# Shaping a minibinder for an ABC transporter domain-containing protein

The target is an ABC transporter domain-containing protein.

Target sequence: MSEATRTTTQEGPTVGADTVREHPGDAAVRNPSGEQGAAGLDAARVSWSVDGRLILDGVDCTAPAGAVSGLLGPNGSGKSTLLRVLSGVRAPYTGSDDAAHARFDGADLLTMPRRQRARVLALVEQDATTDLPLSVLDAVLLGRIPHRSLLAGDSAHDREVATAALARAGMAAFAEREVATLSGGERQRVHLARALAQEPALLLLDEPTNHLDIAAQLDTMRVLRDLADDGVTVLAALHDLNLAAQTCDHVVVLADGRVVAAGDVREVLVPDVLDPVYGVRCEVLAHPRTGRPVLTFAPQD

Starting binder sequence: NSAEKIMKKLIEELYVLLKDESDEDEKFIKALRELLDRKDFDEMLEALEEKKEKILSNGGNEGAVSQVIDFILIVIEEIKEEQ

Co-folded model of the target and the binder:
Amino acid sequence: MSEATRTTTQEGPTVGADTVREHPGDAAVRNPSGEQGAAGLDAARVSWSVDGRLILDGVDCTAPAGAVSGLLGPNGSGKSTLLRVLSGVRAPYTGSDDAAHARFDGADLLTMPRRQRARVLALVEQDATTDLPLSVLDAVLLGRIPHRSLLAGDSAHDREVATAALARAGMAAFAEREVATLSGGERQRVHLARALAQEPALLLLDEPTNHLDIAAQLDTMRVLRDLADDGVTVLAALHDLNLAAQTCDHVVVLADGRVVAAGDVREVLVPDVLDPVYGVRCEVLAHPRTGRPVLTFAPQD
Amino acid sequence: NSAEKIMKKLIEELYVLLKDESDEDEKFIKALRELLDRKDFDEMLEALEEKKEKILSNGGNEGAVSQVIDFILIVIEEIKEEQ
Repeated sequence: MSEATRTTTQEGPTVGADTVREHPGDAAVRNPSGEQGAAGLDAARVSWSVDGRLILDGVDCTAPAGAVSGLLGPNGSGKSTLLRVLSGVRAPYTGSDDAAHARFDGADLLTMPRRQRARVLALVEQDATTDLPLSVLDAVLLGRIPHRSLLAGDSAHDREVATAALARAGMAAFAEREVATLSGGERQRVHLARALAQEPALLLLDEPTNHLDIAAQLDTMRVLRDLADDGVTVLAALHDLNLAAQTCDHVVVLADGRVVAAGDVREVLVPDVLDPVYGVRCEVLAHPRTGRPVLTFAPQD
Repeated sequence: NSAEKIMKKLIEELYVLLKDESDEDEKFIKALRELLDRKDFDEMLEALEEKKEKILSNGGNEGAVSQVIDFILIVIEEIKEEQ
């Protein structure tokens, strides 16, 4: 079952926002019903409303398999709501729009049974601060619940997974501390470790770099990159566009509950996309060492 | 047993997430603890599903509350399968 160690995720070429040019000899062209639609996260026409106010309005969101994808957009654009719908926290609107779907590696996230979904994906929310009367290791071990080994008694494997998850989150030295004694930032790392203990194939993160200094932001993105290199599909809501430009493979830009652009960072993080979304005047420069885009912003007036 | 110990830890996390939110939420946690003491898992399942359905955009903890509820529901389902 998990013995398939081969990573064959090279089959999902991105469909850019640019005009499509025909390729000689490639008649089978990335069949939508085929491998391109089966790899990674593929959500289409996802809507959600509260009190008659439409928060998500037919969102088409993709995150390529094994990549770090950034979910971008101003506050109020629907980023957190989208992550909650994809994770099963919110049921999407299903009125007359029966064509909506959210699939991960071809499996339907919206109809997936609860335990199965918790084995496939994990959601890390921004700082849901709690004063838990648990040790850090015990709190992270709760992420093993979907795997049933904890319910059947002690498992050395579950403790190994939880300990490794703590180490990946930079919290190895804190395993015996009580969660209640931790700072808010340290508690956030415990929640990341609990999510990693689920061993997800899809990791959803809501503002994982918020309130961190620049070194800690980069360290967080390095952790996400390492997870993606191990085959985890990552979708992280980020507010810092330059962080996304330097660290993400793919971006999805959300505005007023709709996706306005998605694709390769270099193609999407451009003034024609960003200026209307953020209400700014953007210029794009090349980073002198990496060549990746660097963005500057000024008021539109 | 092991499953009930885990469920108590999860209910405590749920309490901490919901404390000071409303009188209704405190009554919900109290009722949930009583149901667990009686091992009335069918009623617990109904109460937790109802609470999850009522959770709307109430603040910053909506996703965390729902995730803890889902873990409790997974534990209940395991207990019922082994009976």

All structures and outcomes here are predicted rather than measured, so real binding may differ.

## Helix 1, the loop and their neighbours

What happens when the starting binder takes Ile6Val, Glu49Ser, Leu56Asp and Ser57Leu? The combination is predicted to be neutral, so the start remains the working design. Val6 keeps target Ile145 but loses Leu150 and Leu151, and Ser49 gives up a salt bridge to target Arg114. Leu57 settles against target Trp48 and Arg90, which may offset those losses.

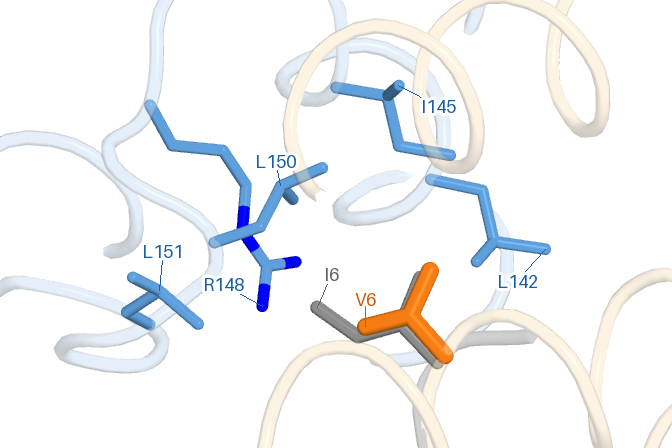
Ile6Val near target Ile145, Leu150 and Leu151, with the old side chain gray, the new one orange and target residues blue. Each close-up shows one of several predicted models, with close polar atoms joined by dashes; the text follows the consensus of the predictions, so the two can differ.

How about Ile6Asp with Leu56Gln? This design outperforms the start in silico and becomes the working design. Asp6 stays against target Ile145 and trades the leucine contacts for a salt bridge to target Arg148, while Gln56 loosens the packing on target Arg90. The new charge pair may help, but neither mutation is tested alone.

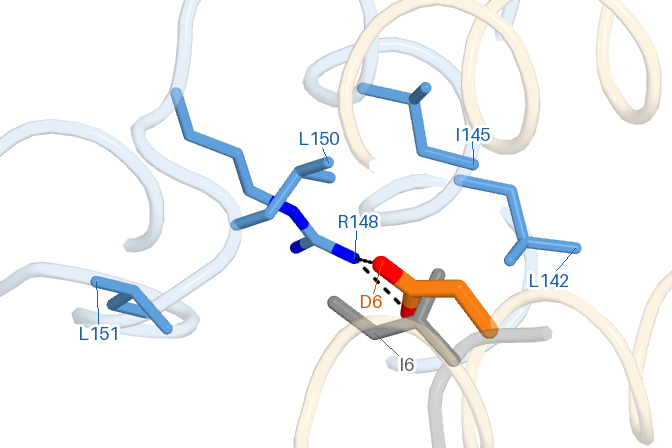
Ile6Asp beside target Ile145, Arg148, Leu150 and Leu151.

What do Asp6Ala, Gly63Ser, Phe71Gly and Ile79Val do together? They are predicted to be deleterious and are dropped. Ser63 gains a hydrogen bond to target Glu125, but Ala6 and Val79 have no lasting contacts, and Gly71 loses the ring that lay on target Ile145, Pro146 and Gln198. Glycine may also destabilize binder helix 4.

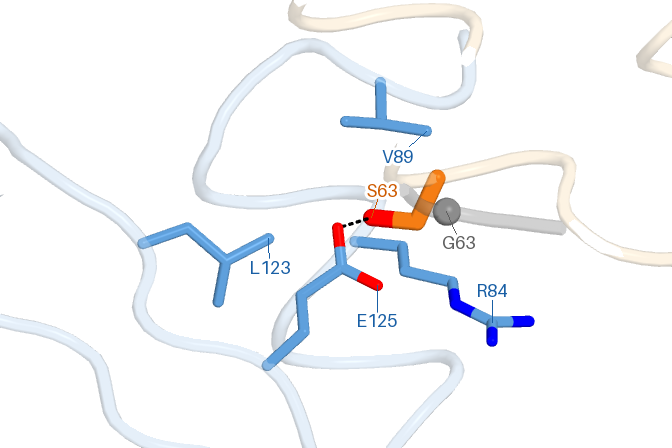
Gly63Ser with target Arg84 and Glu125.

Where do Asp6Asn and Asn58Asp leave the binder? They leave it level by the score and are not kept. Asn6 still touches target Ile145 without the bridge to Arg148, and binder position 58 remains unengaged. That bridge therefore looks dispensable, though new contacts with target Leu150 and Leu151 may compensate.

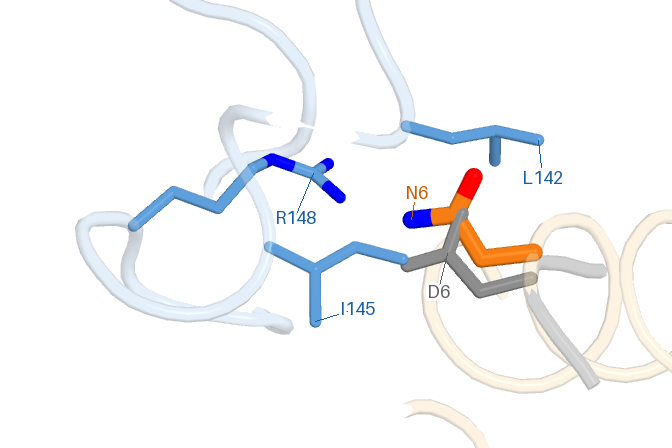
Asp6Asn near target Leu142, Ile145 and Arg148.

## The contact faces of helices 1 and 4

How does the binder respond to Phe71Ser and Glu78Met? The predicted effect is neutral, and the working design stands. Ser71 loses the ring's contacts, while Met78 lies against target Arg115 and Leu150 without the former salt bridge. Neither the ring nor that charge appears essential.

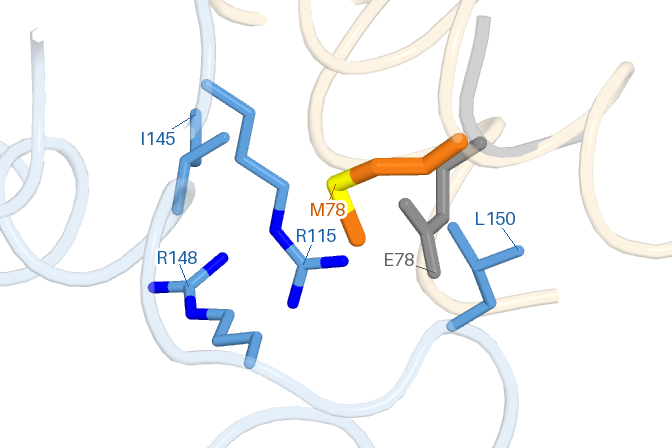
Glu78Met beside target Arg115 and Leu150.

What of Lys9Val with Ala64Arg? The design ties in silico and is set aside. Valine meets target Leu134 and Leu142 as lysine did, suggesting that the hydrocarbon part of lysine supplies this contact. Arg64 only grazes the target, and binder Gln67 loses its hydrogen bond to the backbone of target Leu123.

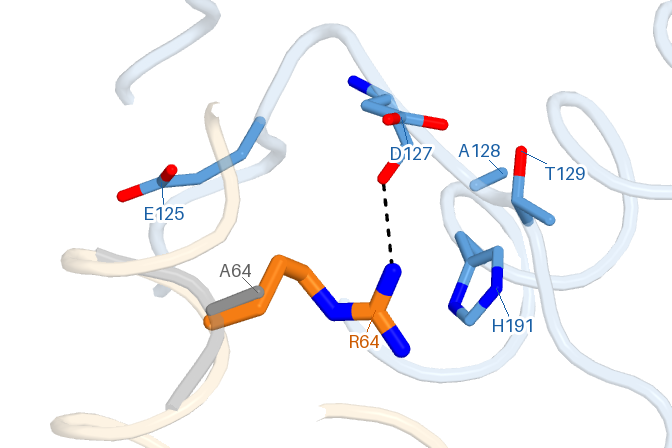
Ala64Arg near target Glu125, Ala128, Thr129 and His191.

What follows from Glu12Arg and Asp70Thr? The result is expected to be a weaker binder and is discarded. Arg12 retains the contact with target Pro133, while Thr70 touches target Arg114 but cannot form aspartate's salt bridge. Making the binder more positive may be costly against this arginine-rich surface, though either mutation could be responsible.

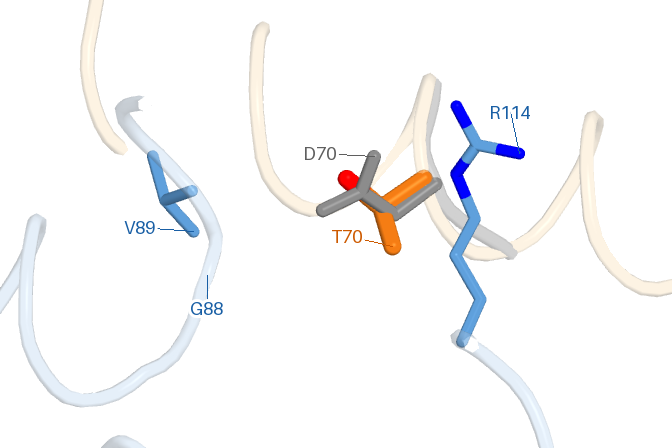
Asp70Thr with target Gly88, Val89 and Arg114.

How do Gly63Arg and Leu73Gln fare? They are predicted to be neutral and are left behind. Arg63, like the glycine, hardly reaches the target. Gln73 stays against target Arg114 and adds a hydrogen bond to it, showing that an extra bond need not improve a design.

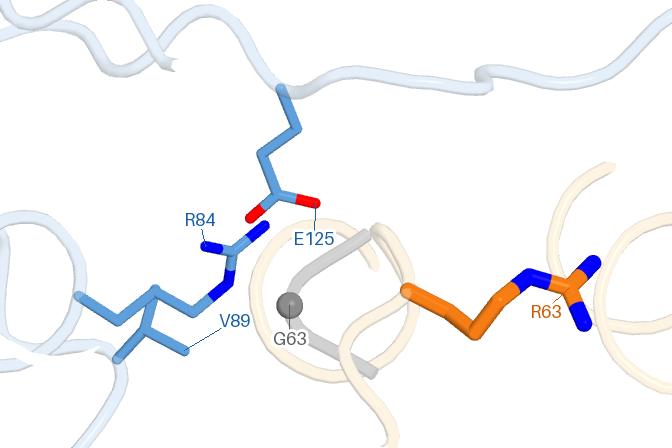
Gly63Arg near target Arg84, Val89 and Glu125.

And Val16Ile with Gln67Glu? By the score little changes, so neither is adopted. Binder position 16 shifts from target Asp131 to Leu132, a more natural partner for a hydrophobic side chain. Glu67, lacking an amide donor, loses the hydrogen bond to the backbone of target Leu123. The effects may cancel, or both may be small.

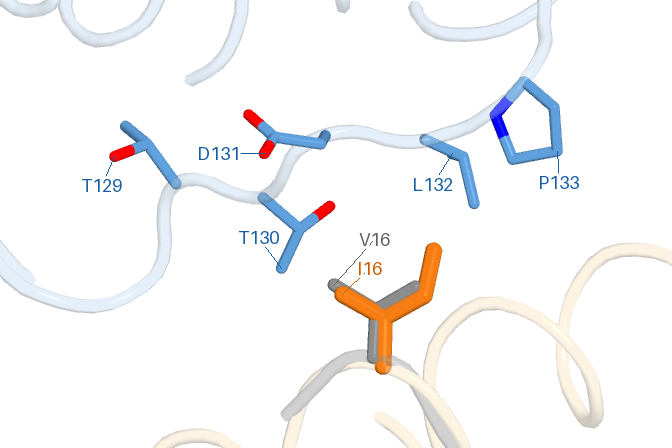
Val16Ile beside target Asp131 and Leu132.

What comes of Glu77Asp and Glu78Ala? The pair is predicted to be neutral and is not retained. Asp77 preserves the salt bridge to target Arg114, whereas Ala78 loses the one to target Arg115. Binder Asp70 also parts from target Arg114, so losing that bridge is probably not the whole explanation for the design with Thr70.

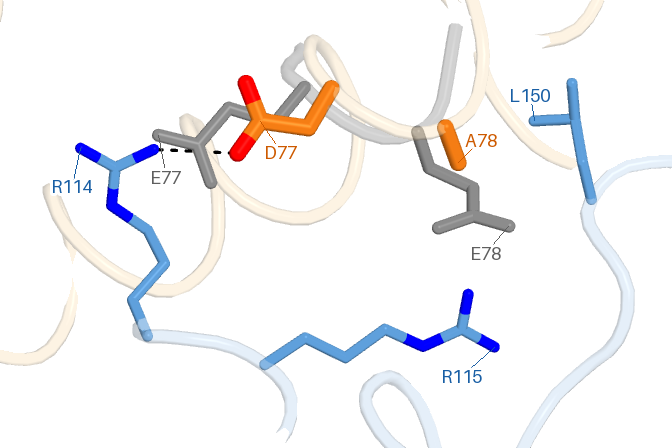
Glu78Ala and Glu77Asp with target Arg114, Arg115 and Leu150.

What if Glu62Leu accompanies Glu78Asn? This matches the working design in silico without replacing it. Binder position 62 loses only a faint contact with target Arg90. Asn78 exchanges the salt bridge to target Arg115 for a hydrogen bond, again suggesting that charge is optional there.

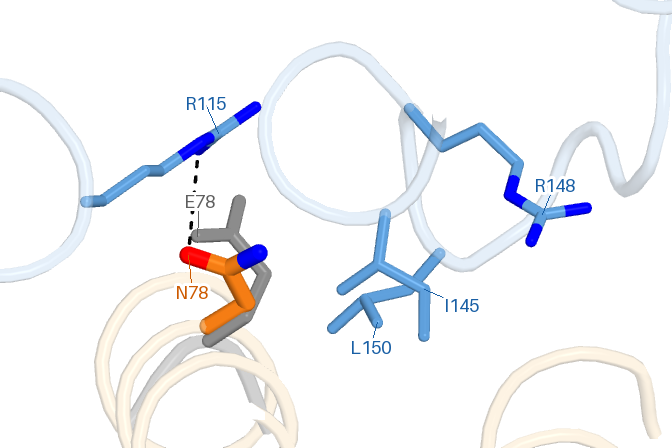
Glu78Asn near target Arg115 and Leu150.

How do Lys9Asp, Glu12Arg, Ile74Val and Glu77Asp combine? The design underperforms by a wide margin in silico and is rejected. Asp9 loses target Leu142, and binder Asp70 again leaves target Arg114, while the other mutated positions keep their partners. A short carboxylate may sit poorly among the target's leucines, and Arg12 recurs in an inferior design, but the contacts do not explain so large a drop.

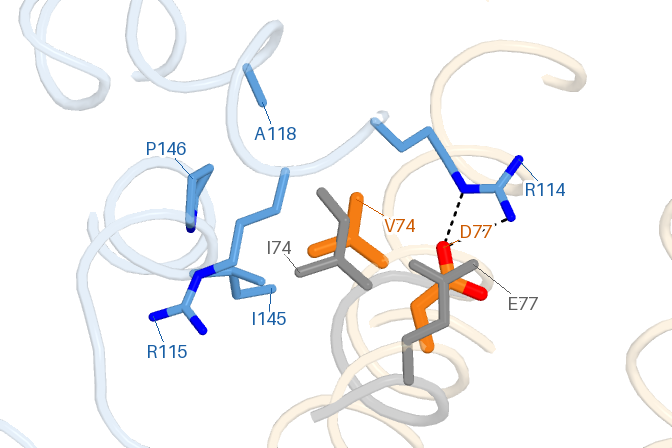
Ile74Val and Glu77Asp beside target Arg114, Arg115 and Ile145.

What is the effect of Ser2Gln, Val16Ala, Glu62Met and Phe71Ser? It is predicted to be neutral, and none carries forward. Gln2 rests on target Gly153, Ala16 moves to target Thr130, and Met62 has no stable partner. As Ser71 withdraws from target Ile145, binder Ile74 meets it, perhaps covering for the missing ring.

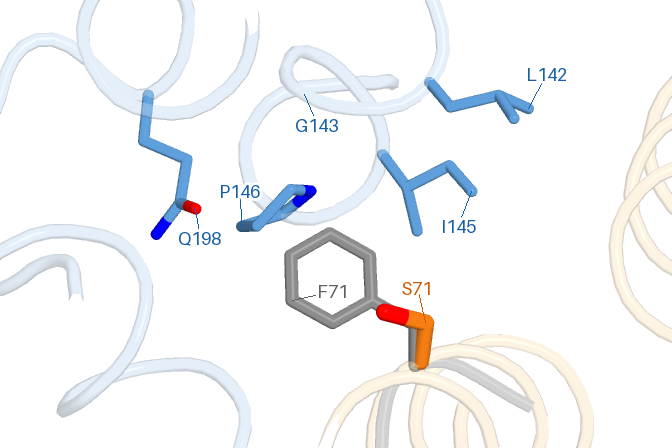
Phe71Ser with target Ile145, Pro146 and Gln198.

What about Phe71Ser paired with Glu78Gln? The design is comparable by the score and is passed over. Gln78 gives up the salt bridge but stays on target Arg115 and Leu150, adding a hydrogen bond to the backbone of target Arg148. Binder Ile74 again reaches target Ile145 in the ring's absence.

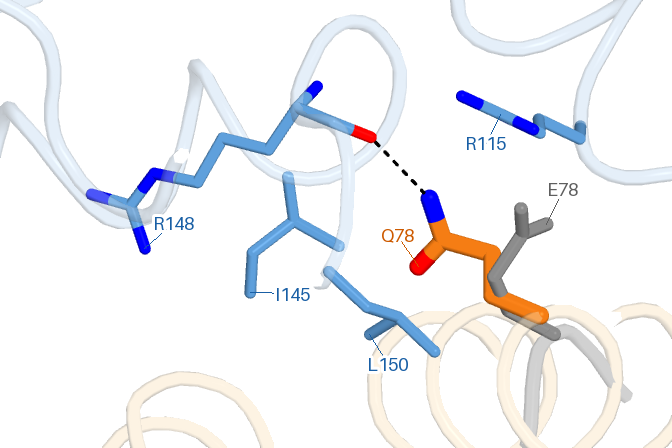
Glu78Gln near target Arg115, Arg148 and Leu150.

## Helix 4 and the edges of the interface

Where do Ser2Gln, Ser66Leu, Asp70Tyr and Glu82Ala lead? The result is expected to be a stronger binder and becomes the working design. Tyr70 trades the salt bridge for broader packing across target Gly88, Val89 and Arg114, with hydrogen bonds to target Arg117 and the Arg114 backbone. Leu66 extends serine's contact with target Val89 to Arg90, Gln2 meets target Arg148, and Ala82 just brushes target Leu150.

The binder's loop also gains hydrogen bonds, from the Ser57 backbone to target Arg90 and from Asn58 to target Thr81 and Arg84. Fuller coverage of this region is a plausible cause, although no single mutation can take the credit.

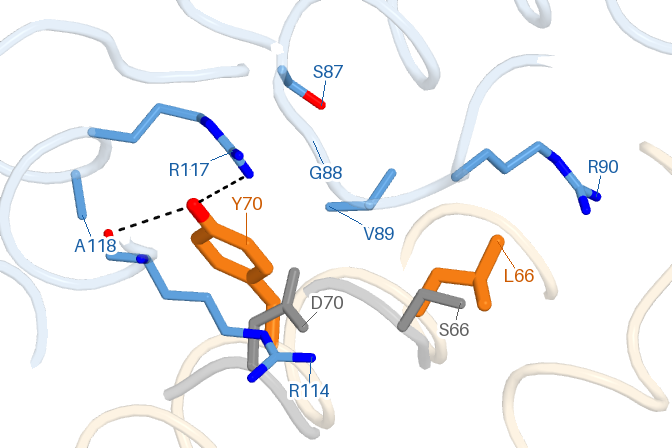
Asp70Tyr and Ser66Leu with target Gly88, Val89, Arg90, Arg114 and Arg117.

What do Val16Ala, Gln67Ile, Phe71His and Glu78Met do on this background? They are predicted to be neutral and are not taken up. Ala16 loses target Leu132, His71 makes little contact, and Met78 replaces its position's salt bridge with packing on target Arg115. Ile67 loses the backbone hydrogen bond but leans on target Leu123 and Glu125, which may compensate.

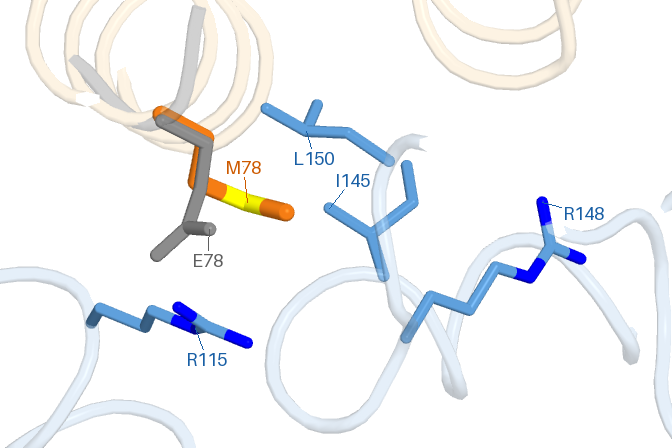
Glu78Met near target Arg115, Arg148 and Leu150.

How does a design with Glu12Leu, Val16Ala, Tyr70Glu and Glu78Met compare? It performs about equally in silico, so the working design stays. Glu70 keeps contact with target Val89 and forms salt bridges to target Arg114 and Arg117, possibly substituting for tyrosine's hydrogen bonds. Leu12 still lies on target Pro133, Ala16 recedes, and Met78 again rests on target Arg115 and Leu150.

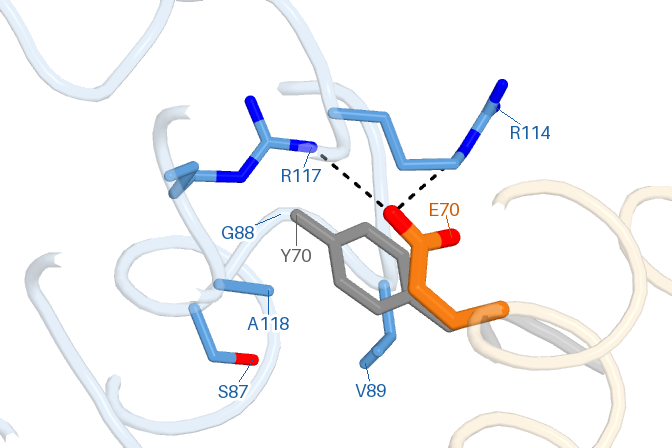
Tyr70Glu beside target Val89, Arg114 and Arg117.

## The whole interface

The best design by the score carries Ser2Gln, Ile6Asp, Leu56Gln, Ser66Leu, Asp70Tyr and Glu82Ala, and its interface is predicted with confidence.

Final sequence: NQAEKDMKKLIEELYVLLKDESDEDEKFIKALRELLDRKDFDEMLEALEEKKEKIQSNGGNEGAVLQVIYFILIVIEEIKEAQ

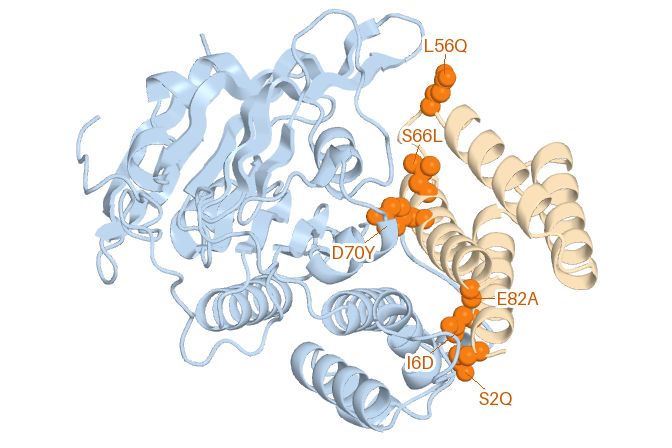
The final complex, with the target pale blue, the binder pale orange and side chains that differ from the start as orange spheres.

On binder helix 4, the predictions favor broad coverage of target Val89, Arg90 and Arg114. Leu66 with Tyr70 provides it, and glutamate at 70, which also reaches target Arg117, appears acceptable. Binder Leu73 and Ile74 add packing on target Arg114, while Glu77 and helix 3's Glu49 pair with its charge. The binder's loop adds hydrogen bonds nearby.

On binder helix 1, the predictions favor a small polar residue, aspartate or asparagine, at position 6, and enough hydrocarbon at position 9 to meet target Leu134 and Leu142. Binder Leu10 sits on target Leu142 and Ile145, and binder Glu13 pairs with target Arg194, though neither is ever varied.

Binder positions 16, 67, 71 and 78 tolerate several side chains. The mutations to be wary of are chiefly Glu12Arg, Lys9Asp and Asp70Thr, along with trimming positions 6, 71 and 79 at once. Each appears only in combination, so the predictions count against those combinations more firmly than against any one residue.